Interviewer: The target is a putative pterin-4-alpha-carbinolamine dehydratase from Stanieria cyanosphaera, possibly one domain of it.
Target sequence: MFLLSQKILKFLVAFGVTLLLFNNIKIVKANAETMLMNQTEINQQIQSLSGWTTDGKKITRTFKFKDFVDAIAFVNKLVEPAEAAGHHPDLSISYNKVTVNLTTHDAGGITQKDFDLAQQITQLAE
Starting antibody, heavy then light variable domain: VH: EVKLLESGGGLVKPGGSLKLSCTASGINLSNWTLSWVRQIPEKRLEWVASISLIDSTNYPDSVAGRFTISRDNVRNILYLQMSSLRSEDTALYYCARGLFLDYWGQGTLVTVSS VL: DIVMTQAAFSNPVTLGTSASISCRSTKSLLDSNGITQLYWYLQKPGQSPQLLIYQLSNRASGVPNRFSSSGSGTDFTLRISRVEAEDVGVYYCAQLDEYTKTFGGGTKLEIK

This is the structural model for those sequences.
């Protein structure tokens, strides 16, 4: 059975404050790393999403439609899932093409939120 | 200006059927998840059906198998087909827009009584 | 299924003072996106419900800033500062997700 003296306890408290600051930094880094996907995770998920590409910082797909009317109709369908998720794509429209970019700005890269929304967006295009 | 208007309510005997309609103006229903919610006058609200952007439907156990939600995106109309009606289905029926239910119609009254 | 619980009546309030309405869920409403899927509705006498608050703390369009909402995963409070006569009605909390939607029993705001 381990017994702590007052001198050891004061040292552990002081060392514990340093460890708590280090653990708080570690917890913040772990949460950012949990939100941020590593390259292996990105590569695995991008392969399961038809037509999406990545540069390591965002995921991108260009959807092609019959005409401008269909392109705008697609864009309008993105509003509800983006609002519900609290997560919004960057959009670019060129006539019958809609380019969708997804990244998590607060995390500084790609997170699971980007892939979850990309999957929903892919279903709306089908 | 968005308007949702329910119709098709009325008096029906137990075991009977009704089809409710919700007509919309000022919005395109194809852009929204849509729901039916019912209320016994001045009592609780109860969700009874939803249809997603990809036409996936969901129902609570209380109405599953008896109620069918559908929509006609060309005519901009939402429907609720009700069958095997029971006295406990008596309520004011609202259509509501979106995952947030952020806009509601005025409701149509369904009374199920012998 | 998630059960949403409210008291049927608020404590009566004097016009111009604040009111609080409580809501409790049987499960956490925090979703996988880190968003708490709690909603508040007001039904004024003779009217259909109207959205006040979405996703825990966001006011719907046109809702005055004297309405606010806060809480944690299962315990929620709607606060109304400077209660006005037009605030009379029944306040419903709700859990809304893709597959199910459940409403509290409603809390009637009483004014002295």
């Amino acid at each position: 059975m381990f017994l702590l003296s007052q001198k050891i306890l004061k040292f552990l408290v002081a060392f514990g404050v340093t460890l708590l600051l280090f653990n708080n930094i570690k917890i913040v880094k772990a949460n950012a790393e949990t939100m941020l996907m590593n390259q292996t995770e990105i590569n695995q998920q991008i392969q399961s999403l038809s037509g999406w590409t990545t540069d390591g910082k965002k995921i991108t797909r260009t959807f092609k439609f019959k005409d401008f009317v269909d392109a705008i109709a697609f864009v309008n369908k993105l509003v509800e899932p983006a609002e519900a998720a609290g997560h919004h794509p960057d959009l670019s429209i060129s006539y019958n093409k809609v380019t969708v970019n997804l990244t998590t700005h607060d995390a500084g890269g790609i997170t699971q939120k980007d892939f979850d929304l990309a999957q929903q967006i892919t279903q709306l295009a089908e | 200006e968005v308007k949702l208007l329910e119709s098709g309510g009325g008096l029906v005997k137990p075991g009977g059927s009704l089809k409710l309609s919700c007509t919309a103006s000022g919005i395109n229903l194809s852009n929204w998840t849509l729901s039916w919610v019912r209320q016994i006058p001045e009592k609780r609200l109860e969700w009874v059906a939803s249809i997603s952007l990809i036409d996936s439907t969901n129902y609570p156990d209380s109405v599953a198998g008896r109620f069918t939600i559908s929509r006609d995106n060309v005519r901009n109309i939402l429907y609720l087909q009700m069958s095997s009606l029971r006295s406990e289905d008596t309520a004011l029926y609202y259509c509501a827009r979106g995952l947030f239910l952020d806009y509601w119609g005025q409701g149509t009254l369904v009374t199920v009584s012998s | 299924d998630i059960v949403m619980t409210q008291a049927a009546f608020s404590n009566p309030v004097t016009l111009g003072t604040s009111a609080s309405i409580s809501c409790r869920s049987t499960k956490s409403l925090l979703d996988s996106n880190g968003i708490t899927q709690l909603y508040w509705y007001l039904q004024k006498p003779g009217q259909s419900p109207q959205l006040l608050i979405y996703q825990l703390s966001n006011r719907a369009s046109g809702v005055p800033n004297r309405f606010s909402s806060s809480g944690s995963g299962t315990d929620f409070t709607l606060r109304i500062s400077r209660v006005e006569a037009e605030d009379v009605g029944v306040y419903y909390c709700a859990q809304l997700d893709e597959y199910t939607k459940t409403f509290g029993g409603g809390t009637k705001l009483e004014i002295k």
Every structure and every binding outcome discussed here is a computed prediction, not a measurement. The first step edits HC L53->S/L99->V/F100->Y. What do the old residues touch, and what follows?

Designer: HC is the heavy chain and LC the light, each numbered straight along its sequence. HC L53, in CDR-H2, packs against the target's L124. In CDR-H3, HC L99 packs on the target's E80 and hydrogen-bonds to it through its own backbone, while HC F100 lies against E83 and A84. With all three replaced, predicted affinity is far lower, so the parent sequence stays as it is. The variant has no reliable modelled pose, hence no new contacts to read. A likely factor is lost greasy surface, since serine and valine are both smaller than leucine, but the three edits can't be separated.

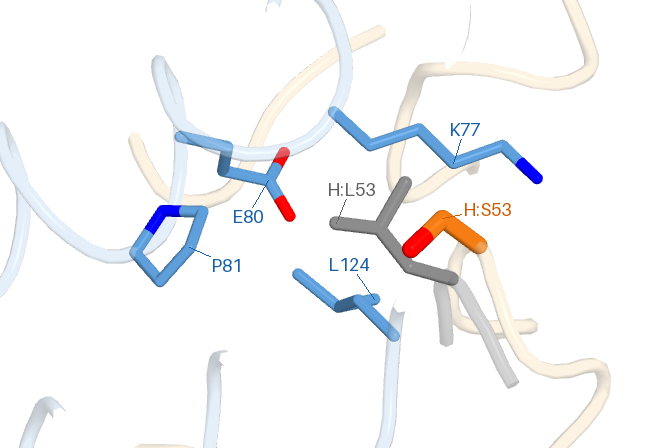
Close-up of HC L53->S laid onto the parent's pose, with the old side chain gray, the new one orange and target residues K77, E80, P81 and L124 blue. The close-ups each come from a single predicted structure, whose polar contacts are dashed; only those that persist from model to model count as bonds in the text.

Interviewer: The next step is HC I54->N/L99->N with LC I35->Y.

Designer: HC I54, in CDR-H2, lightly touches the target's Q123 and L124. HC L99 makes the E80 contacts already described, and LC I35, in CDR-L1, packs on the target's A85. This combination is predicted to bind far more weakly, and the parent sequence is kept. Again the model can't place the variant dependably. Two greasy side chains become polar asparagines, which probably suits these contacts poorly. The part played by the tyrosine remains open.

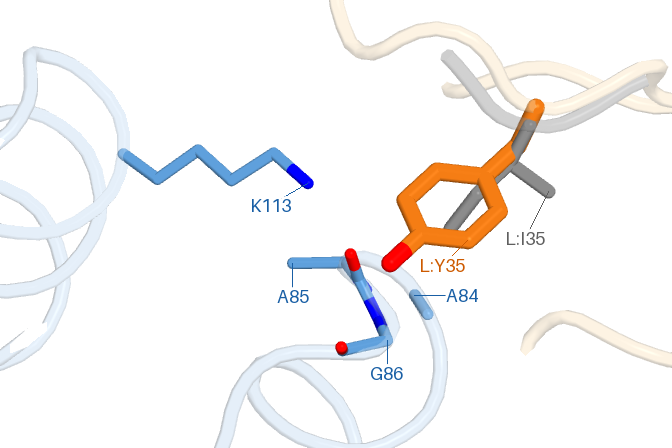
Close-up of LC I35->Y laid onto the parent's pose, near target residues A84, A85, G86 and K113.

Interviewer: Now three light-chain edits: LC I35->L/E98->P/T100->S.

Designer: LC I35 still packs on A85. LC E98 and LC T100 sit in CDR-L3, and neither has a lasting contact with the target. Predicted affinity is higher, and all three edits carry forward into the parent sequence. LC L35 now brushes A84, A85 and G86, a broader but lighter touch, while positions 98 and 100 still contact nothing steadily. The contacts don't explain the gain, and no single edit can claim it.

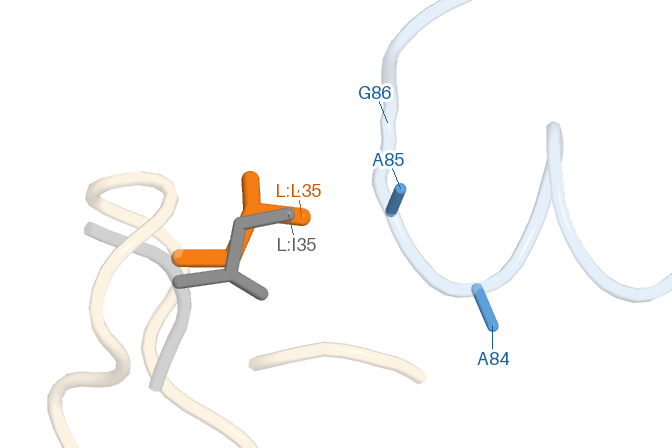
Close-up of LC I35->L beside target residues A84, A85 and G86.

Interviewer: Back to the heavy chain, with S30->D/T33->N/I54->Q.

Designer: HC S30, in CDR-H1, grazes the target's K77. HC T33 makes two hydrogen bonds to E80, one of them through its backbone. HC I54 now packs on Q123. The new combination is predicted to bind more weakly, so the parent sequence is unchanged. HC D30 still only grazes K77, HC N33 keeps both kinds of hydrogen bond to E80, and HC Q54 moves its packing from Q123 to L124 as the whole pose shifts. Polar glutamine is perhaps a poorer partner for greasy L124, though the shift blurs any single cause.

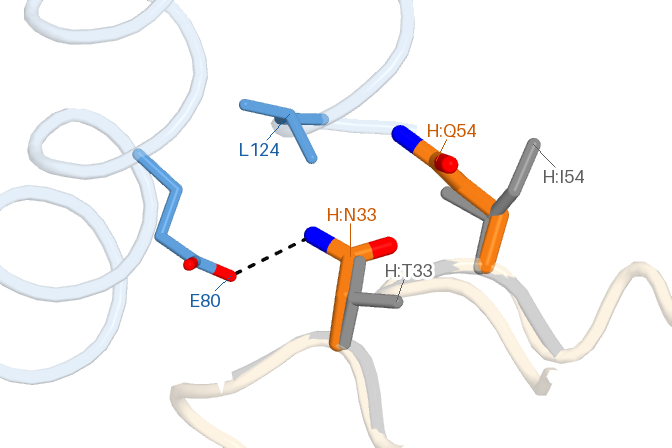
Close-up of HC T33->N and HC I54->Q, with the old binder laid onto the new pose, near target residues E80 and L124.

Interviewer: What about HC N31->T/T33->I together with LC L35->V?

Designer: HC N31, in CDR-H1, packs on the target's N76. HC T33 holds its hydrogen bonds to E80, and LC L35 lightly touches A84, A85 and G86. Predicted affinity drops a long way, and none of the three edits is kept. No trustworthy arrangement emerges for the variant. Isoleucine's side chain can't hydrogen-bond, so the side-chain link to E80 must go, which is a plausible part of the loss. The other two edits may contribute as well.

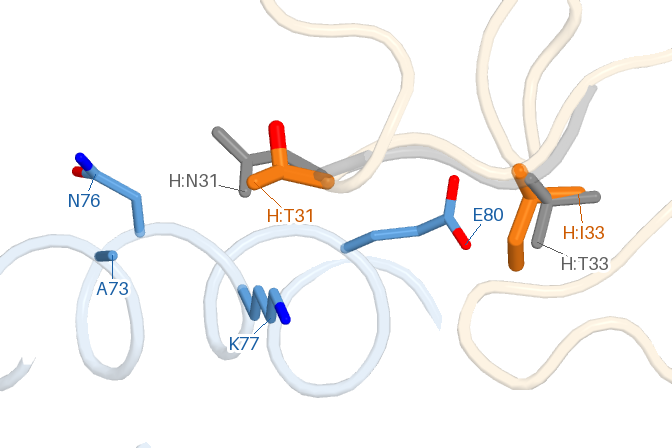
Close-up of HC N31->T and HC T33->I laid onto the parent's pose, near target residues A73, N76, K77 and E80.

Interviewer: The following step combines HC S30->G/I54->L with LC D97->S.

Designer: HC S30 grazes K77, HC I54 packs on Q123, and LC D97, in CDR-L3, has no steady partner on the target. This variant is predicted to bind more tightly, and its three edits join the parent sequence. HC G30 touches K77 as lightly as serine did, and LC S97 still has no steady contact. HC L54 now packs on both Q123 and L124. That added greasy contact with L124 may help, but the edits came together.

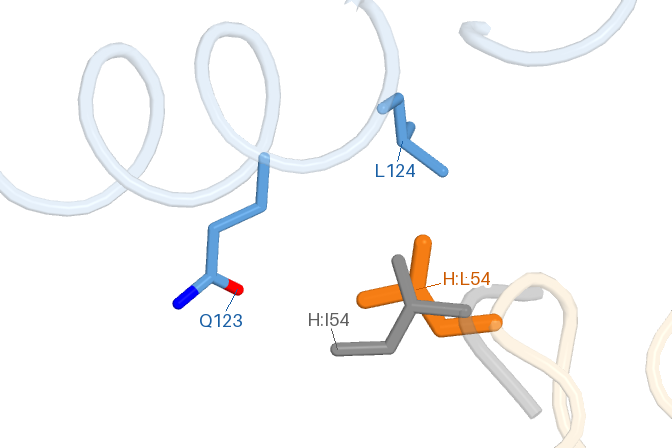
Close-up of HC I54->L beside target residues Q123 and L124.

Interviewer: Next, HC L99->K with LC S32->Y/S57->L.

Designer: HC L99 still packs on E80 and bonds to it through its backbone. LC S32, in CDR-L1, just reaches the target's E33, and LC S57, in CDR-L2, has no steady contact. The result is a much lower predicted affinity, and the parent sequence stands. The new side chains can't be placed with any certainty. Lysine's positive charge might be expected to suit E80, so opposite charge evidently isn't enough to rescue this combination.

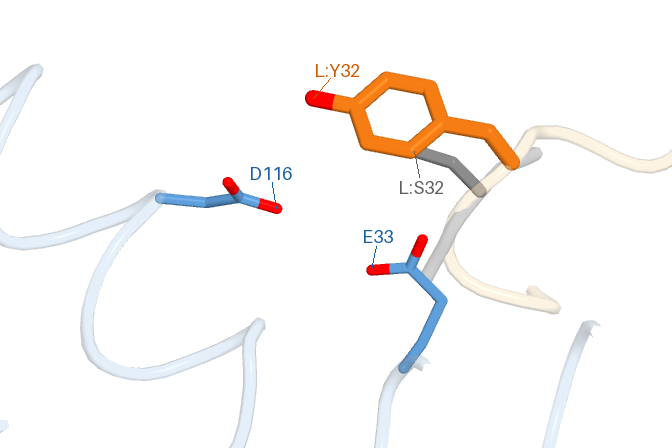
Close-up of LC S32->Y laid onto the parent's pose, near target residues E33 and D116.

Interviewer: Then HC W32->V/L99->F and LC S32->D.

Designer: HC W32, in CDR-H1, packs on E80, as does HC L99, while LC S32 grazes E33. Binding is predicted to be far weaker, and nothing carries over. The computed pose is too unsure to yield contacts. Valine is much smaller than tryptophan and phenylalanine is bulkier than leucine, so a disturbed fit around E80 is one possible reason. LC D32 also puts a negative charge near the negative E33, and the step doesn't say which edit matters most.

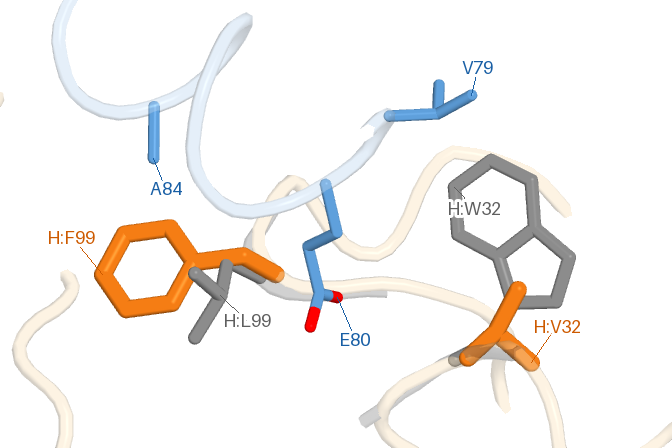
Close-up of HC W32->V and HC L99->F laid onto the parent's pose, near target residues V79, E80 and A84.

Interviewer: Here is a pair, HC N28->T/D55->G.

Designer: HC N28 is in CDR-H1 and HC D55 in CDR-H2, and neither has a steady contact with the target. Predicted affinity is essentially unchanged, so the parent sequence remains in place. The replacements make no steady contact either, which fits the flat result.

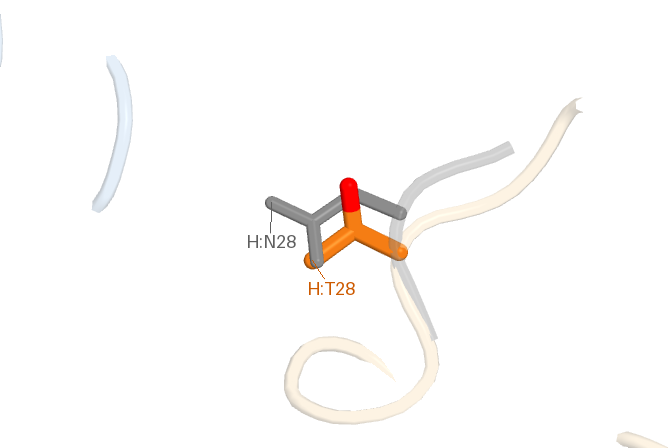
Close-up of HC N28->T, with no target residue near enough to be drawn.

Interviewer: And HC W32->Y/L53->V/G98->N?

Designer: HC W32 packs on E80, HC L53 packs on L124, and HC G98, in CDR-H3, lightly touches E80. The trio is predicted to bind more weakly, and it is set aside. HC Y32 and HC N98 merely graze E80, and HC V53 has only a light touch on E80 and L124. HC L54 loses its packing on Q123, although the side chain of LC Q37 gains a hydrogen bond to the backbone of A84. Tyrosine and valine are smaller than the residues they replace, which probably accounts for the thinner contact.

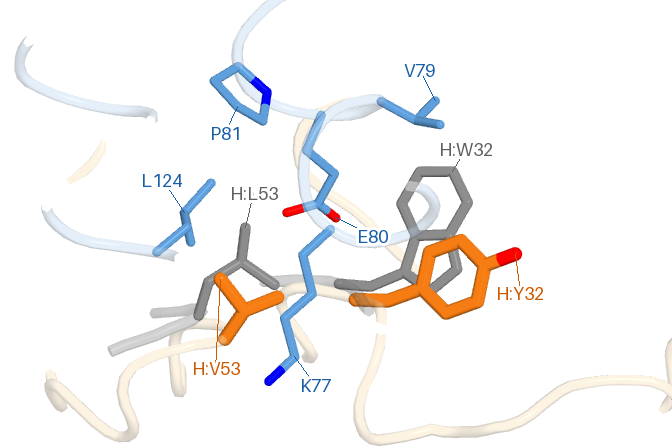
Close-up of HC W32->Y and HC L53->V near target residues K77, V79, E80, P81 and L124.

Interviewer: HC D55->G returns, now with HC L29->F and LC N33->D.

Designer: HC L29, in CDR-H1, and HC D55 have no steady target contacts. LC N33, in CDR-L1, packs on A85 and hydrogen-bonds to K113 through its backbone. Predicted affinity is far lower, and the parent sequence is retained. No dependable contacts can be read for the variant. Since HC D55->G was part of the flat pair, suspicion falls more on the other two edits, but the contacts don't decide between them.

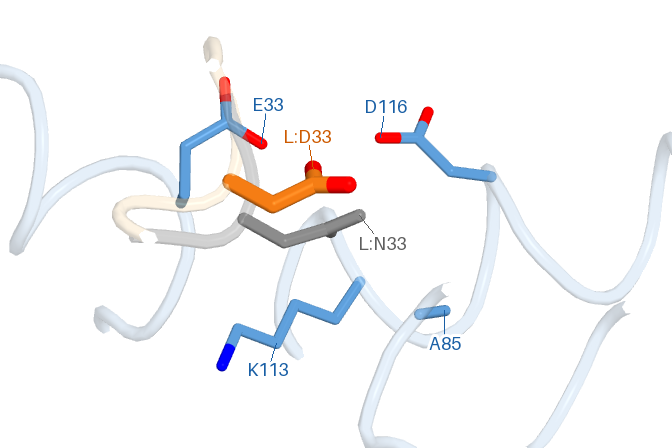
Close-up of LC N33->D laid onto the parent's pose, near target residues E33, A85, K113 and D116.

Interviewer: Three heavy-chain edits follow: HC N31->L/L99->Q/F100->Y.

Designer: HC N31 packs on N76, HC L99 on E80 with its backbone hydrogen bond, and HC F100 on E83 and A84. A large loss of affinity is predicted, so these edits go no further. The model offers no firm placement for them. Glutamine is polar where leucine is greasy, and that may weaken the packing on E80, but all three contact positions changed at once.

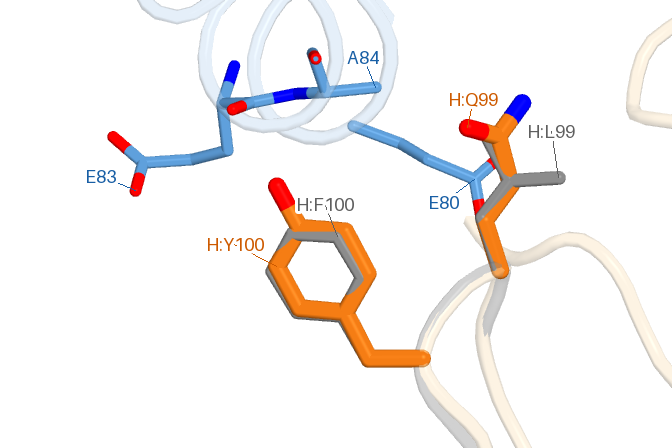
Close-up of HC L99->Q and HC F100->Y laid onto the parent's pose, near target residues E80, E83 and A84.

Interviewer: Now the light chain alone, with LC L35->I/Y99->T/S100->T.

Designer: LC L35 currently packs on A85, while LC Y99 and LC S100, in CDR-L3, have no steady contacts. Two of these edits restore residues from the starting antibody. The variant is predicted to bind more weakly, and the parent sequence keeps its leucine, tyrosine and serine. LC I35 still packs on A85, and the other two positions still touch nothing steadily. The listed contacts therefore don't explain the drop.

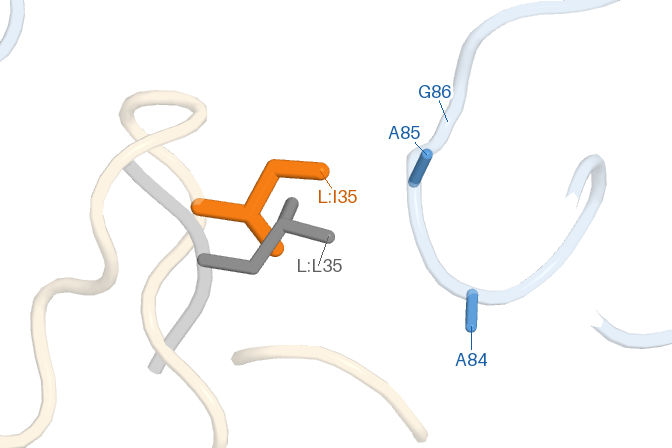
Close-up of LC L35->I beside target residues A84, A85 and G86.

Interviewer: LC L35->I appears again, this time with HC L54->I/F100->Y.

Designer: LC L35 packs on A85, HC L54 on Q123 and L124, and HC F100 on E83 and A84. Predicted affinity is much lower, and all three edits are dropped. The variant's contacts are too uncertain to describe. Isoleucine is as greasy as leucine, so greasiness alone can't explain the loss. Tyrosine's added hydroxyl may be unwelcome, but that is only a guess.

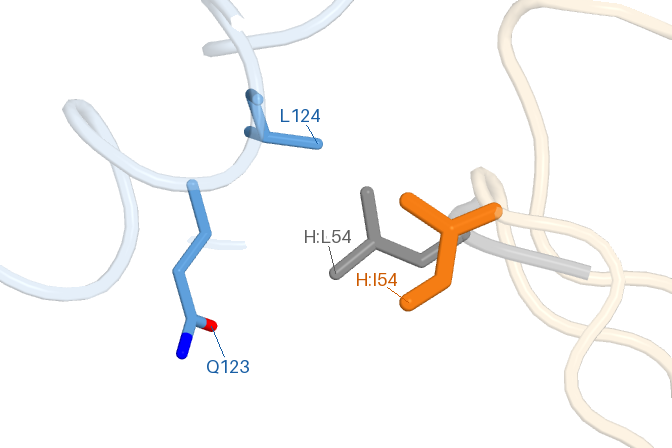
Close-up of HC L54->I laid onto the parent's pose, near target residues Q123 and L124.

Interviewer: The next step is HC L53->N/G98->I/F100->V.

Designer: HC L53 packs on L124, HC G98 lightly touches E80, and HC F100 covers E83 and A84. This set is predicted to bind far more weakly, leaving the parent sequence untouched. Its pose can't be relied on. Valine has no aromatic ring and is much smaller than phenylalanine, so lost packing is a reasonable inference, with the edits at 53 and 98 as further suspects.

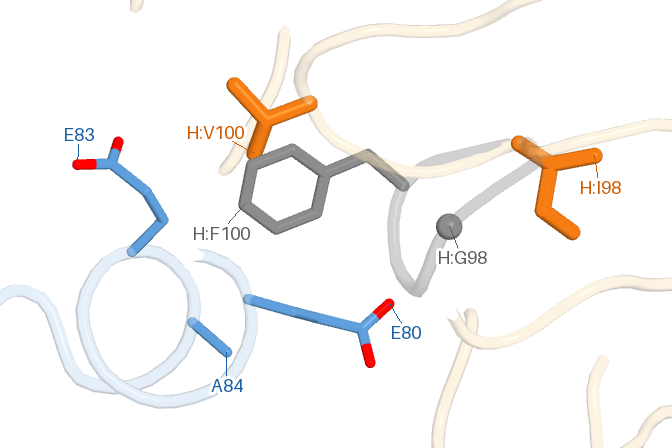
Close-up of HC G98->I and HC F100->V laid onto the parent's pose, near target residues E80, E83 and A84.

Interviewer: Two edits now, HC G98->A and LC K101->F.

Designer: HC G98 grazes E80, and LC K101, in CDR-L3, has no steady contact. Predicted affinity is higher, and both edits enter the parent sequence. Neither new residue has a steady contact of its own. Around them, HC W32 adds packing on V79, HC L53 on E80 and HC L99 on E83. In exchange, HC L99 loses its backbone hydrogen bond to E80, and HC F100 its packing on A84. The added packing may outweigh those losses, but the two edits aren't separated.

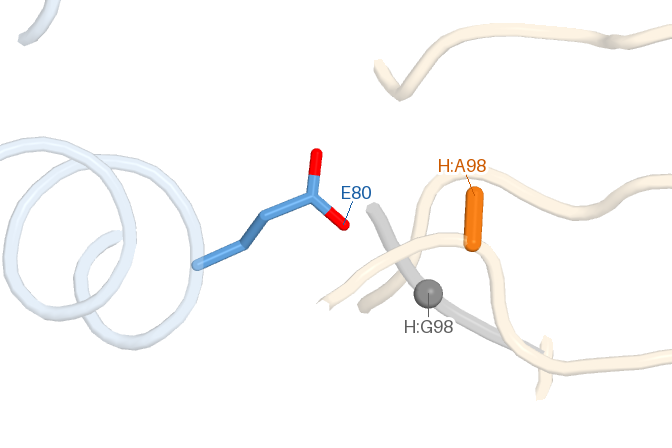
Close-up of HC G98->A beside target residue E80.

Interviewer: And HC L53->H/F100->R with LC Q55->L?

Designer: HC L53 now packs on E80 and L124, and HC F100 on E83. The side chain of LC Q55, in CDR-L2, hydrogen-bonds to the backbone of A84. Together the edits are predicted to weaken binding greatly, and the parent sequence stays. No sound pose comes with them. Leucine's side chain can't make the hydrogen bond that glutamine makes, a likely part of the loss. HC R100 could in principle attract the negative E83, yet the combination still fares badly.

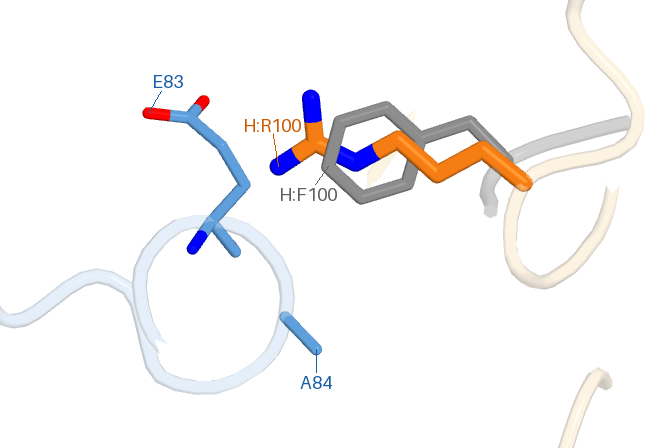
Close-up of HC F100->R laid onto the parent's pose, near target residues E83 and A84.

Interviewer: Which sequence stands at the end?

Designer: The overall best is the parent sequence from the HC G98->A/LC K101->F step. Relative to the start it carries HC S30->G/I54->L/G98->A and LC I35->L/D97->S/E98->P/T100->S/K101->F. Its predicted affinity is far higher than the starting antibody's, with moderate confidence in the modelled interface.
Final antibody, heavy then light variable domain: VH: EVKLLESGGGLVKPGGSLKLSCTASGINLGNWTLSWVRQIPEKRLEWVASISLLDSTNYPDSVAGRFTISRDNVRNILYLQMSSLRSEDTALYYCARALFLDYWGQGTLVTVSS VL: DIVMTQAAFSNPVTLGTSASISCRSTKSLLDSNGLTQLYWYLQKPGQSPQLLIYQLSNRASGVPNRFSSSGSGTDFTLRISRVEAEDVGVYYCAQLSPYSFTFGGGTKLEIK

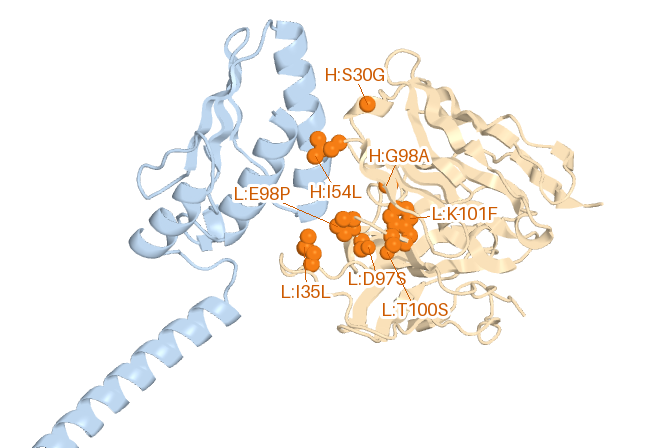
The whole final complex, with the target pale blue, the antibody pale orange and the side chains that differ from the start shown as orange spheres.

Interviewer: What does this target want from a binder?

Designer: The predictions favor a greasy heavy-chain surface against the target's E80, E83, A84, Q123 and L124, anchored by a few hydrogen bonds. At HC 53 and 99, leucine is favored: every replacement tried, whether smaller, polar, charged or, at 99, aromatic, came in a losing step. Leucine is also the best choice seen at HC 54. HC F100 looks worth keeping, since tyrosine, valine and arginine all appeared in large losses. HC W32 seems to need its bulk, and HC 98 seems to need a small residue, with alanine in the best design.

HC T33 offers hydrogen bonds to E80. Asparagine can keep them, though its step still lost ground, and isoleucine can't keep the side-chain one. HC N31, packing on N76, is best left alone on this evidence. On the light chain, the predictions favor leucine at 35 against A85, asparagine at 33 beside A85 and K113, and glutamine at 55 for its bond to the backbone of A84.

The main things to avoid are polar or charged side chains at HC 53, 99 and 100, even where a positive charge would face a glutamate. The CDR-L3 edits at 97, 98, 100 and 101 came with gains but show no steady target contacts, so their benefit is unexplained. Almost every lesson here keeps some doubt, because the edits were always tried in groups.